# Nanobody recognition of the HicA toxin: residue replacements across the interface

## The target and the starting interface

The target was HicA from Campylobacterales, the toxin half of a bacterial toxin–antitoxin pair. The binder was a nanobody, a single antibody domain that reads its target through three loops, CDR1 to CDR3. Both chains are numbered sequentially from their first residue, not by an antibody scheme.

Target, HicA: MASKDKLLKRIQNNPKAVSFADLQKLLEYNGFVLDRVKGSHHTFYKGDITFTIPYRKPVKEIYVKIALKFIQGDNQ

Starting nanobody: QVQLVESGGGLVQPGRSLRLSCAASGYTSSIYYDAWYRQAPGKQRELVASIIIYTSPDYADSVKGRFTISRDNGKNTVYLQMNSLKPEDTAVYYCNVNAEDYWGQGTQVTVSS

Structure prediction before any mutation:
Amino acid sequence: MASKDKLLKRIQNNPKAVSFADLQKLLEYNGFVLDRVKGSHHTFYKGDITFTIPYRKPVKEIYVKIALKFIQGDNQ
Amino acid sequence: QVQLVESGGGLVQPGRSLRLSCAASGYTSSIYYDAWYRQAPGKQRELVASIIIYTSPDYADSVKGRFTISRDNGKNTVYLQMNSLKPEDTAVYYCNVNAEDYWGQGTQVTVSS
């Protein structure tokens, strides 16, 4: 199983306990690029989408769920 | 600075409909997530409906089939169509954009005989 597939499965199984580093890796594996950081706010982009995630330990679950939707769409 | 103004609430009888609106301003980036929350007195704010750009809307089980979230990109406005209203839908309704910690005053919905 590829490491990006293991990461995705881990995040899906426990979206309330996701580190910022793991969420960033997941986003980057799926074509998002870190554009800028302002304070705690990390802004990623892919095509026309910009997605800003505040750094937190752990990341708020809502941002994890949004990221999963961008990556998987409706086919979770 | 993001500002959110909810409107469209009111007092209605059970079984009736209301359409809520949320006017959003002050964005410097694209909007990718819209949500409606509600809060009854003495209860925690709960998610009612949400939509992530390019995906199907999600709804709380208690409102599925009755409520519809939609968005007008040209007006930067998100809507909540609420059909077949029930007394348990009574709450202050709040919109949220991009999951940020900005909240308006909300709009009161009261469903009572």

All structures and binding effects described here were computed, not measured, and any of them could be mistaken.

The site combined target strand residues between K38 and P54 with helix residues between I62 and F70. It offered a greasy surface (I49, F51, I62, I66, F70) bordered by charge: K38, K60 and K69 were positive, D48 negative. In the starting model, Y32 and Y33 of CDR1 and I52 and I53 of CDR2 covered much of the greasy surface, D58 formed a salt bridge with K69, and A99 of CDR3 lay against I62 and Y63. Each round below was compared with the running best design, the baseline.

## CDR1 over the strands and helix

The first round combined Y32K + I52S. Y32 lay against T50, F51, I66 and F70 of the target, and its side chain hydrogen-bonded to the backbone of T52; I52 touched I66, K69 and F70. The pair was expected to reduce affinity greatly, and the baseline stayed unchanged. No reliable placement emerged for either new side chain. A likely reason is that a charged lysine and a small, polar serine were poor substitutes for greasy contact.

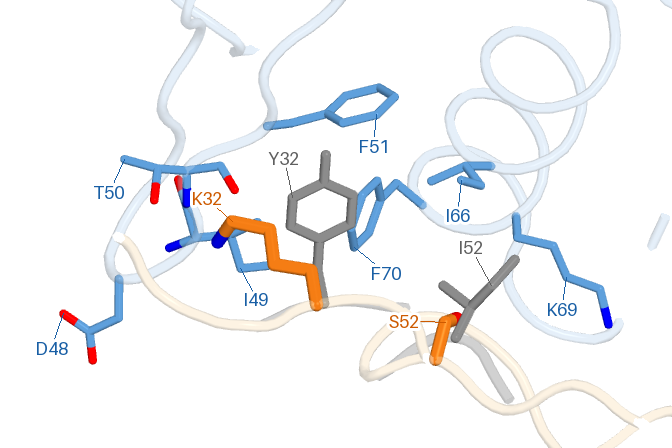
Y32K and I52S laid onto the earlier design's pose near I66, K69 and F70, with old side chains gray, new ones orange and target residues blue. In every panel, a dashed line is a polar contact in that particular model; some don't hold up in repeat predictions, and the text doesn't count them.

The second round joined T28E + Y32V. T28 had no lasting contact with the target, while Y32 held the contacts just described. The calculation predicted essentially unchanged affinity, so the pair was not carried forward. E28 formed a salt bridge with target R36, and S30 gained a backbone hydrogen bond to T50. Against that, V32 reached only F70, I52 lost F70, and D58 lost its salt bridge with K69. These gains and losses may have offset one another.

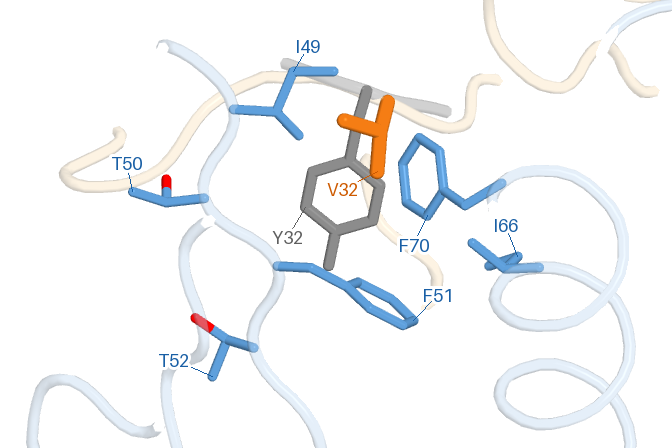
Y32V beside T50, F51, I66 and F70 of the target.

Next came Y32E + Y33F + D58K. Besides Y32, this altered Y33, which rested on I62 and I66, and D58, the salt-bridge partner of K69. The calculation strongly disfavored the trio, and the baseline was kept. None of the new side chains could be placed with confidence. The charge changes offer a plausible reason: E32 put a negative charge against a greasy surface, and K58 set a positive charge facing the positive K69.

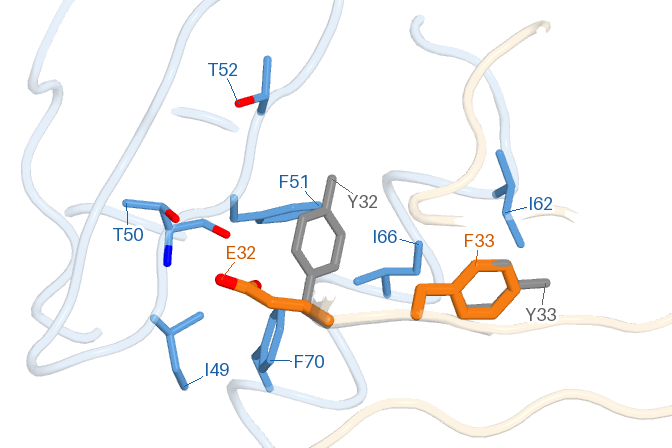
Y32E and Y33F laid onto the earlier design's pose, with F51, I62, I66 and F70 of the target.

Y32N + S56Y followed. Y32 still bridged the strands and helix, while S56 of CDR2 hydrogen-bonded to D74 through both its backbone and its side chain. A large drop in affinity was predicted, and neither replacement was retained. The modelled positions of N32 and Y56 were too uncertain to read contacts from. Asparagine is smaller than tyrosine and lacks its aromatic ring, which may have contributed.

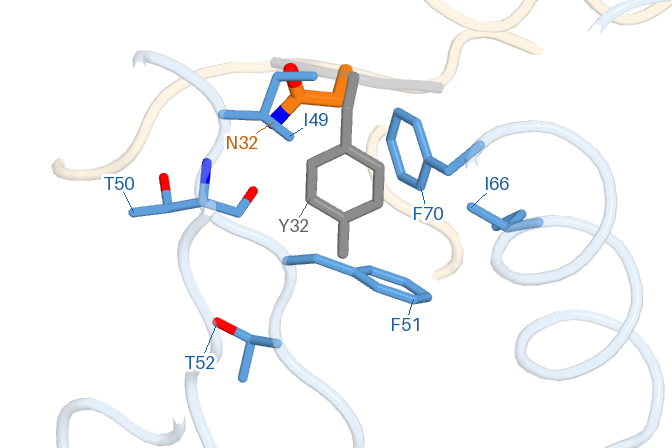
Y32N laid onto the earlier design's pose, near F51, T52, I66 and F70 of the target.

The following round tested S29Y + I52L. S29 made no lasting target contact; I52 lay against I66, K69 and F70. Together the replacements were expected to reduce affinity, though less severely than the most damaging combinations so far, and the baseline did not change. Neither side chain had a trustworthy placement, so the contacts do not explain the result. Leucine is as greasy as isoleucine, so lost greasiness at position 52 is not an obvious cause.

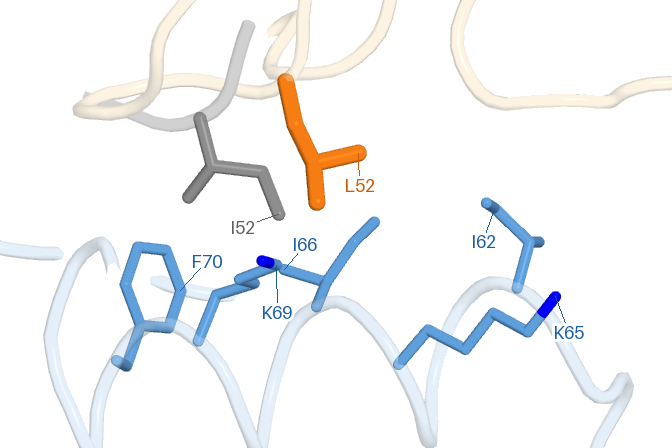
I52L beside I66, K69 and F70 of the target.

Y32D + E100D then changed Y32 and a CDR3 residue, E100, that made only slight contact with Y63. The calculation disfavored this pair by a wide margin, and both original residues stayed. Neither aspartate was placed reliably. At position 32, a short, charged side chain probably suited the greasy surroundings poorly; the part played by E100D is unknown.

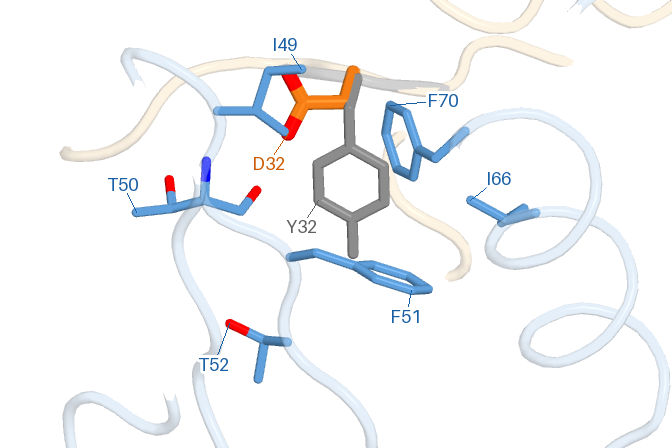
Y32D laid onto the earlier design's pose, with F51, I66 and F70 of the target.

## CDR2 between the helix and strands

Attention moved to CDR2 with I53V + S56Y + D58G. I53 touched F70, S56 hydrogen-bonded to D74, and D58 held its salt bridge with K69. Affinity was expected to fall greatly, leaving the baseline as before. The model gave no dependable position for any of the three. Glycine has no side chain with which to answer the charge of K69, a likely contributor, but the effects cannot be separated.

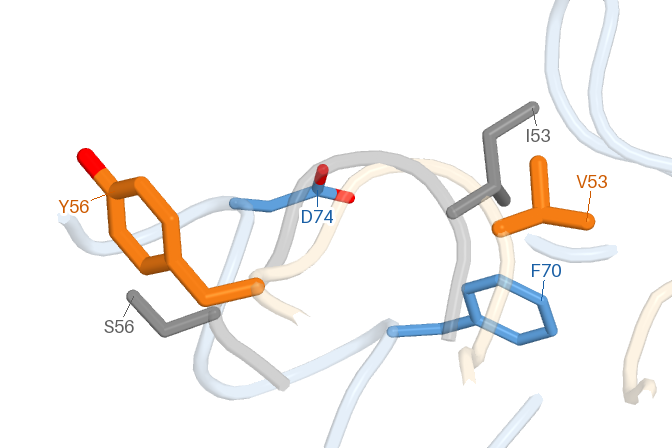
S56Y and I53V, with F70 and D74 of the target.

I52L + Y54R paired a residue touching I66, K69 and F70 with one touching I49. This combination was favored by the calculation, with a plain predicted gain, and L52 and R54 entered the baseline. L52 kept all the helix contacts of I52. R54 stayed against I49 and added a salt bridge with D48, a probable source of the gain because the charges are opposite. I52L had appeared earlier in a disfavored pair, so its own effect remained unsettled.

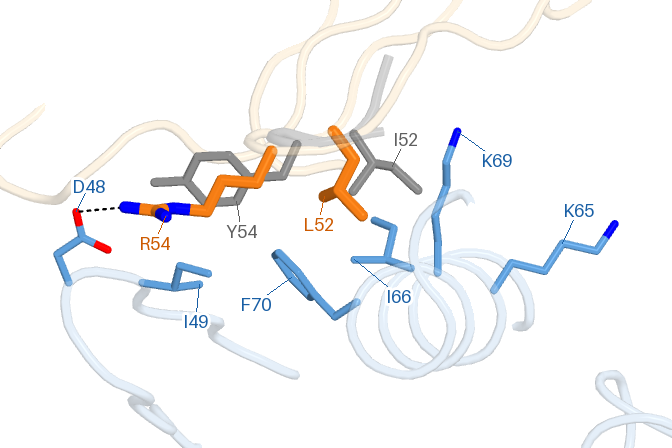
I52L and Y54R beside D48, I49, I66, K69 and F70 of the target.

From the new baseline, L52Q + E100Q changed the leucine on I66, K69 and F70 and the glutamate, which now lightly touched H41 and Y63. The prediction was a large loss of affinity, and the pair was set aside. Neither glutamine could be positioned confidently. Q52 would have brought a polar group to a largely greasy contact, a reasonable but unisolated explanation.

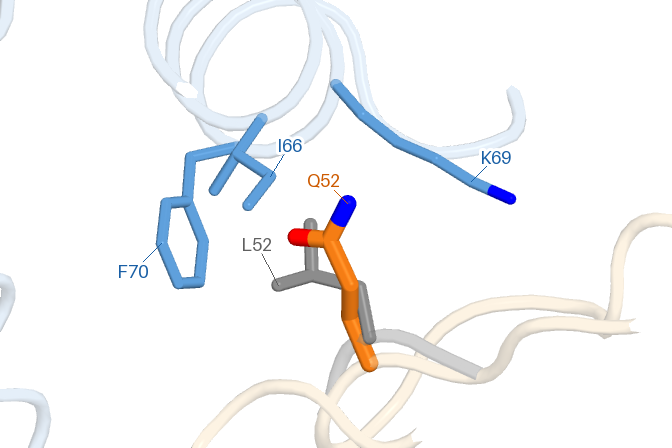
L52Q laid onto the earlier design's pose, near I66, K69 and F70 of the target.

Y32K + I53V + A99L reached across all three loops. In this baseline Y32 touched F51 and F70 and kept its hydrogen bond to the T52 backbone; I53 touched I49 and F70; A99 lay against I62 and Y63, with a backbone hydrogen bond to Y63. The trio was strongly disfavored by the calculation, so none of it was kept. All the new placements were uncertain. The lysine's charge again seemed ill suited to position 32, while the larger L99 may have crowded its surroundings.

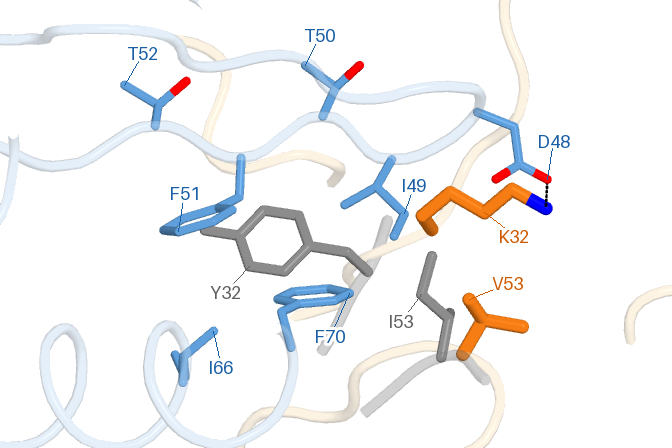
Y32K and I53V, with I49, F51, T52 and F70 of the target.

The next pair was S56D + E100T. S56 made backbone hydrogen bonds to K69 and D74 and a side-chain hydrogen bond to D74; E100 remained in light contact with H41 and Y63. Affinity was predicted to drop greatly, and the baseline held. No firm contacts could be assigned to D56 or T100. Repulsion between D56 and the like-charged D74 is a likely factor.

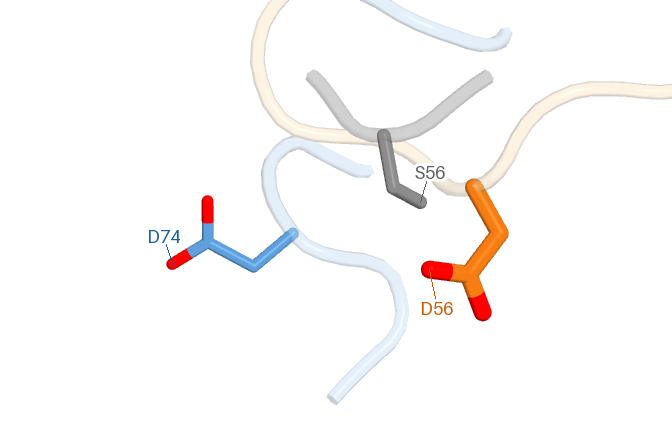
S56D beside D74 of the target.

L52E + E100H returned to the leucine on I66, K69 and F70 and to the same CDR3 glutamate. The calculation counted heavily against the pair, which was not carried forward. The new side chains lacked a reliable pose. Although E52 could in principle attract K69, it would also have placed a charge against I66 and F70, and that cost may have dominated.

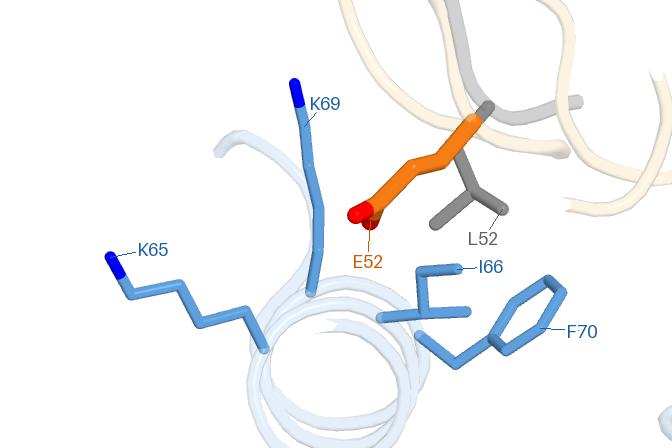
L52E laid onto the earlier design's pose, with I66, K69 and F70 of the target.

Y33M + L52R changed neighbors on the helix: Y33 touched I62 and I66, and L52 touched I66, K69 and F70. A severe loss of affinity was expected, and both residues stayed as they were. Neither M33 nor R52 had a convincing placement. The positive R52 would probably have been unwelcome near K69 and the greasy helix residues, whereas the effect of M33 could not be judged.

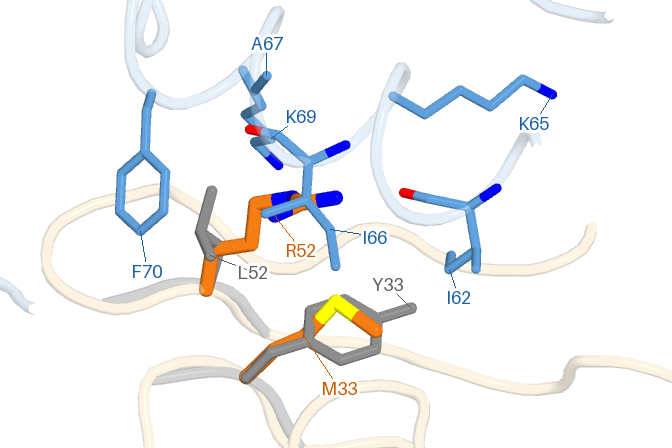
L52R and Y33M laid onto the earlier design's pose, near I62, I66, K69 and F70 of the target.

## CDR1 and its surroundings

Y32W + S56G replaced one aromatic residue with a larger one and removed the S56 side chain. Y32 touched F51 and F70 and bonded to the T52 backbone; S56 bonded to K69 and D74. The pair was expected to reduce affinity, a plain loss rather than a drastic one, so the baseline was retained. W32 spread over T50, F51, Y63, I66 and F70, but the hydrogen bond to T52 was gone. G56 made no lasting contact, Y33 lost I62, and T55 lost K69. These losses may have outweighed the added aromatic contact.

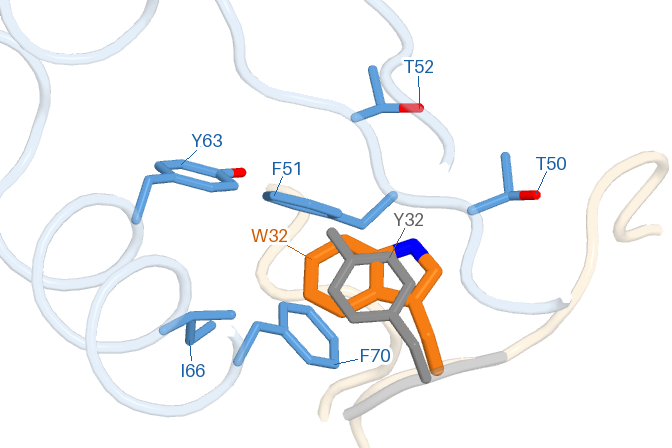
Y32W beside T50, F51, Y63, I66 and F70 of the target.

T28E + S29F + D34M altered three CDR1 residues, none of which had a steady contact with the target. The trio was strongly favored by the calculation, and E28, F29 and M34 joined the baseline. E28 formed a salt bridge with K38, and F29 lay against K38, H41 and T52. S30 gained contact with T50, Y32 with T52, and E100 with H41. T55 lost K69, and S56 lost its hydrogen bond to K69 and its side-chain bond to D74. The new charge pairing and aromatic contact probably helped, but M34 still did not touch the target, and its share is unknown.

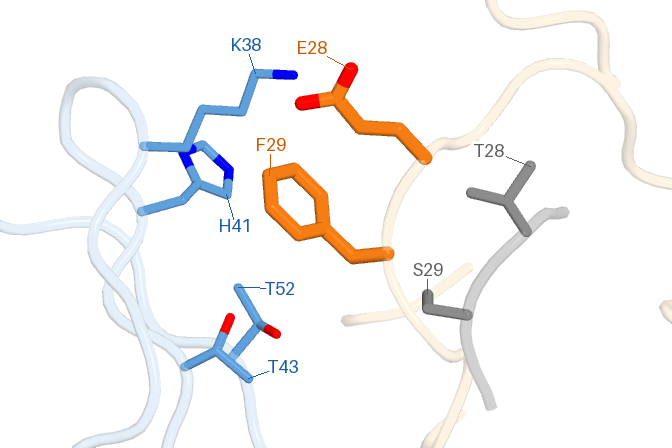
S29F and T28E beside K38, H41 and T52 of the target.

Y32S + R54K came next. Y32 now touched F51, T52, I66 and F70 and still bonded to the T52 backbone; R54 paired with D48 and touched I49. Affinity was expected to fall greatly, and neither replacement was adopted. K54 preserved both contacts of R54, but S32 only grazed T50, F51 and F70. S30 exchanged its packing against T50 for a hydrogen bond, and I53 lost I49. The shrunken contact at position 32 is the likelier explanation.

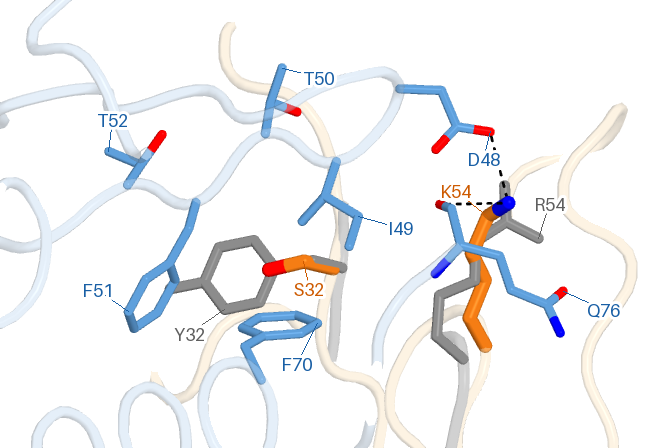
Y32S and R54K, with D48, I49, F51, T52 and F70 of the target.

F29Q + Y32L + R54K changed the phenylalanine on K38, H41 and T52, the tyrosine on the strands and helix, and the arginine paired with D48. The calculation strongly disfavored the combination, and the baseline stood. No new side chain was placed confidently. Two aromatic rings were lost together, and L32 could not replace the tyrosine's hydrogen bond, so both changes may have contributed.

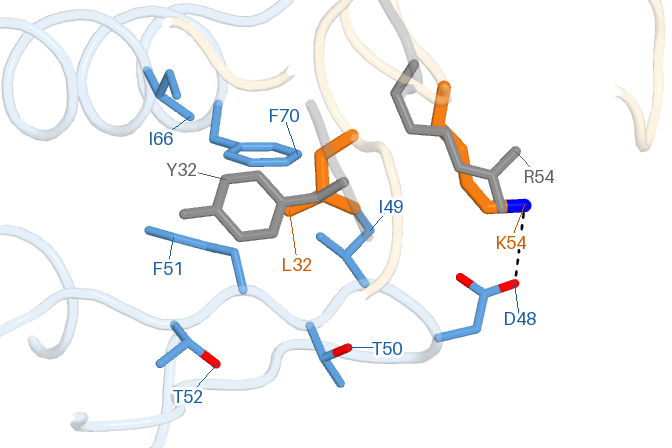
Y32L and R54K, with D48, F51, T52, I66 and F70 of the target.

## The best predicted design

The best design overall carried T28E, S29F, D34M, I52L and Y54R, and its affinity was predicted to be far better than that of the starting nanobody.

Best predicted design: QVQLVESGGGLVQPGRSLRLSCAASGYEFSIYYMAWYRQAPGKQRELVASILIRTSPDYADSVKGRFTISRDNGKNTVYLQMNSLKPEDTAVYYCNVNAEDYWGQGTQVTVSS

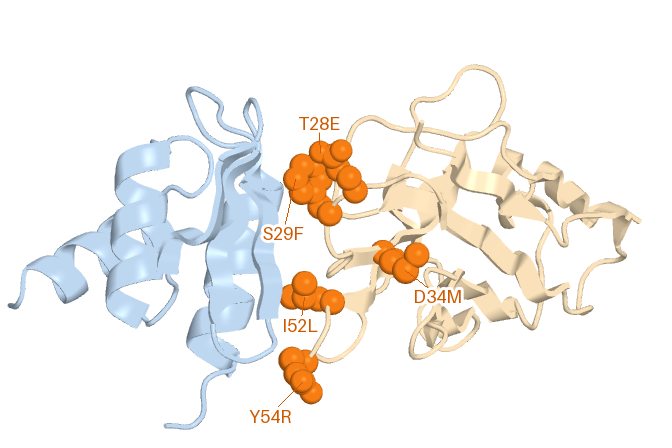
The whole final complex, with the target pale blue, the binder pale orange, and the side chains that differ from the start shown as orange spheres.

## What this target wants from a binder

The predictions favor an aromatic residue at position 32, preferably tyrosine, which can cover F51, I66 and F70 while hydrogen-bonding to the T52 backbone. Charged or small polar replacements always appeared in strongly disfavored combinations. Valine was tolerated alongside T28E, while tryptophan and leucine appeared in disfavored combinations. At position 52, the helix around I66 and F70 appears to want a greasy, uncharged side chain. Leucine served in the best design, whereas serine, glutamine, glutamate and arginine all accompanied large losses.

Charge seems most useful at the border. The predictions favor R54 opposite D48, D58 opposite K69, and E28 opposite K38, with F29 adding aromatic contact near H41 and T52. K54 kept the contacts of R54, but was never tested apart from a change at Y32. The benefit of E28 and F29 cannot be separated from that of M34.

Keeping Y33, I53, A99 and E100 is the cautious choice, since their replacements appeared only in strongly disfavored combinations, but none was tested alone. At position 56, a negative charge near D74 looks unwise, and tyrosine also fared badly in combination. The S56 contacts themselves seem less essential, because the best design largely gave them up. Above all, the predictions advise against placing charge over the greasy center or matching like charges at its edge.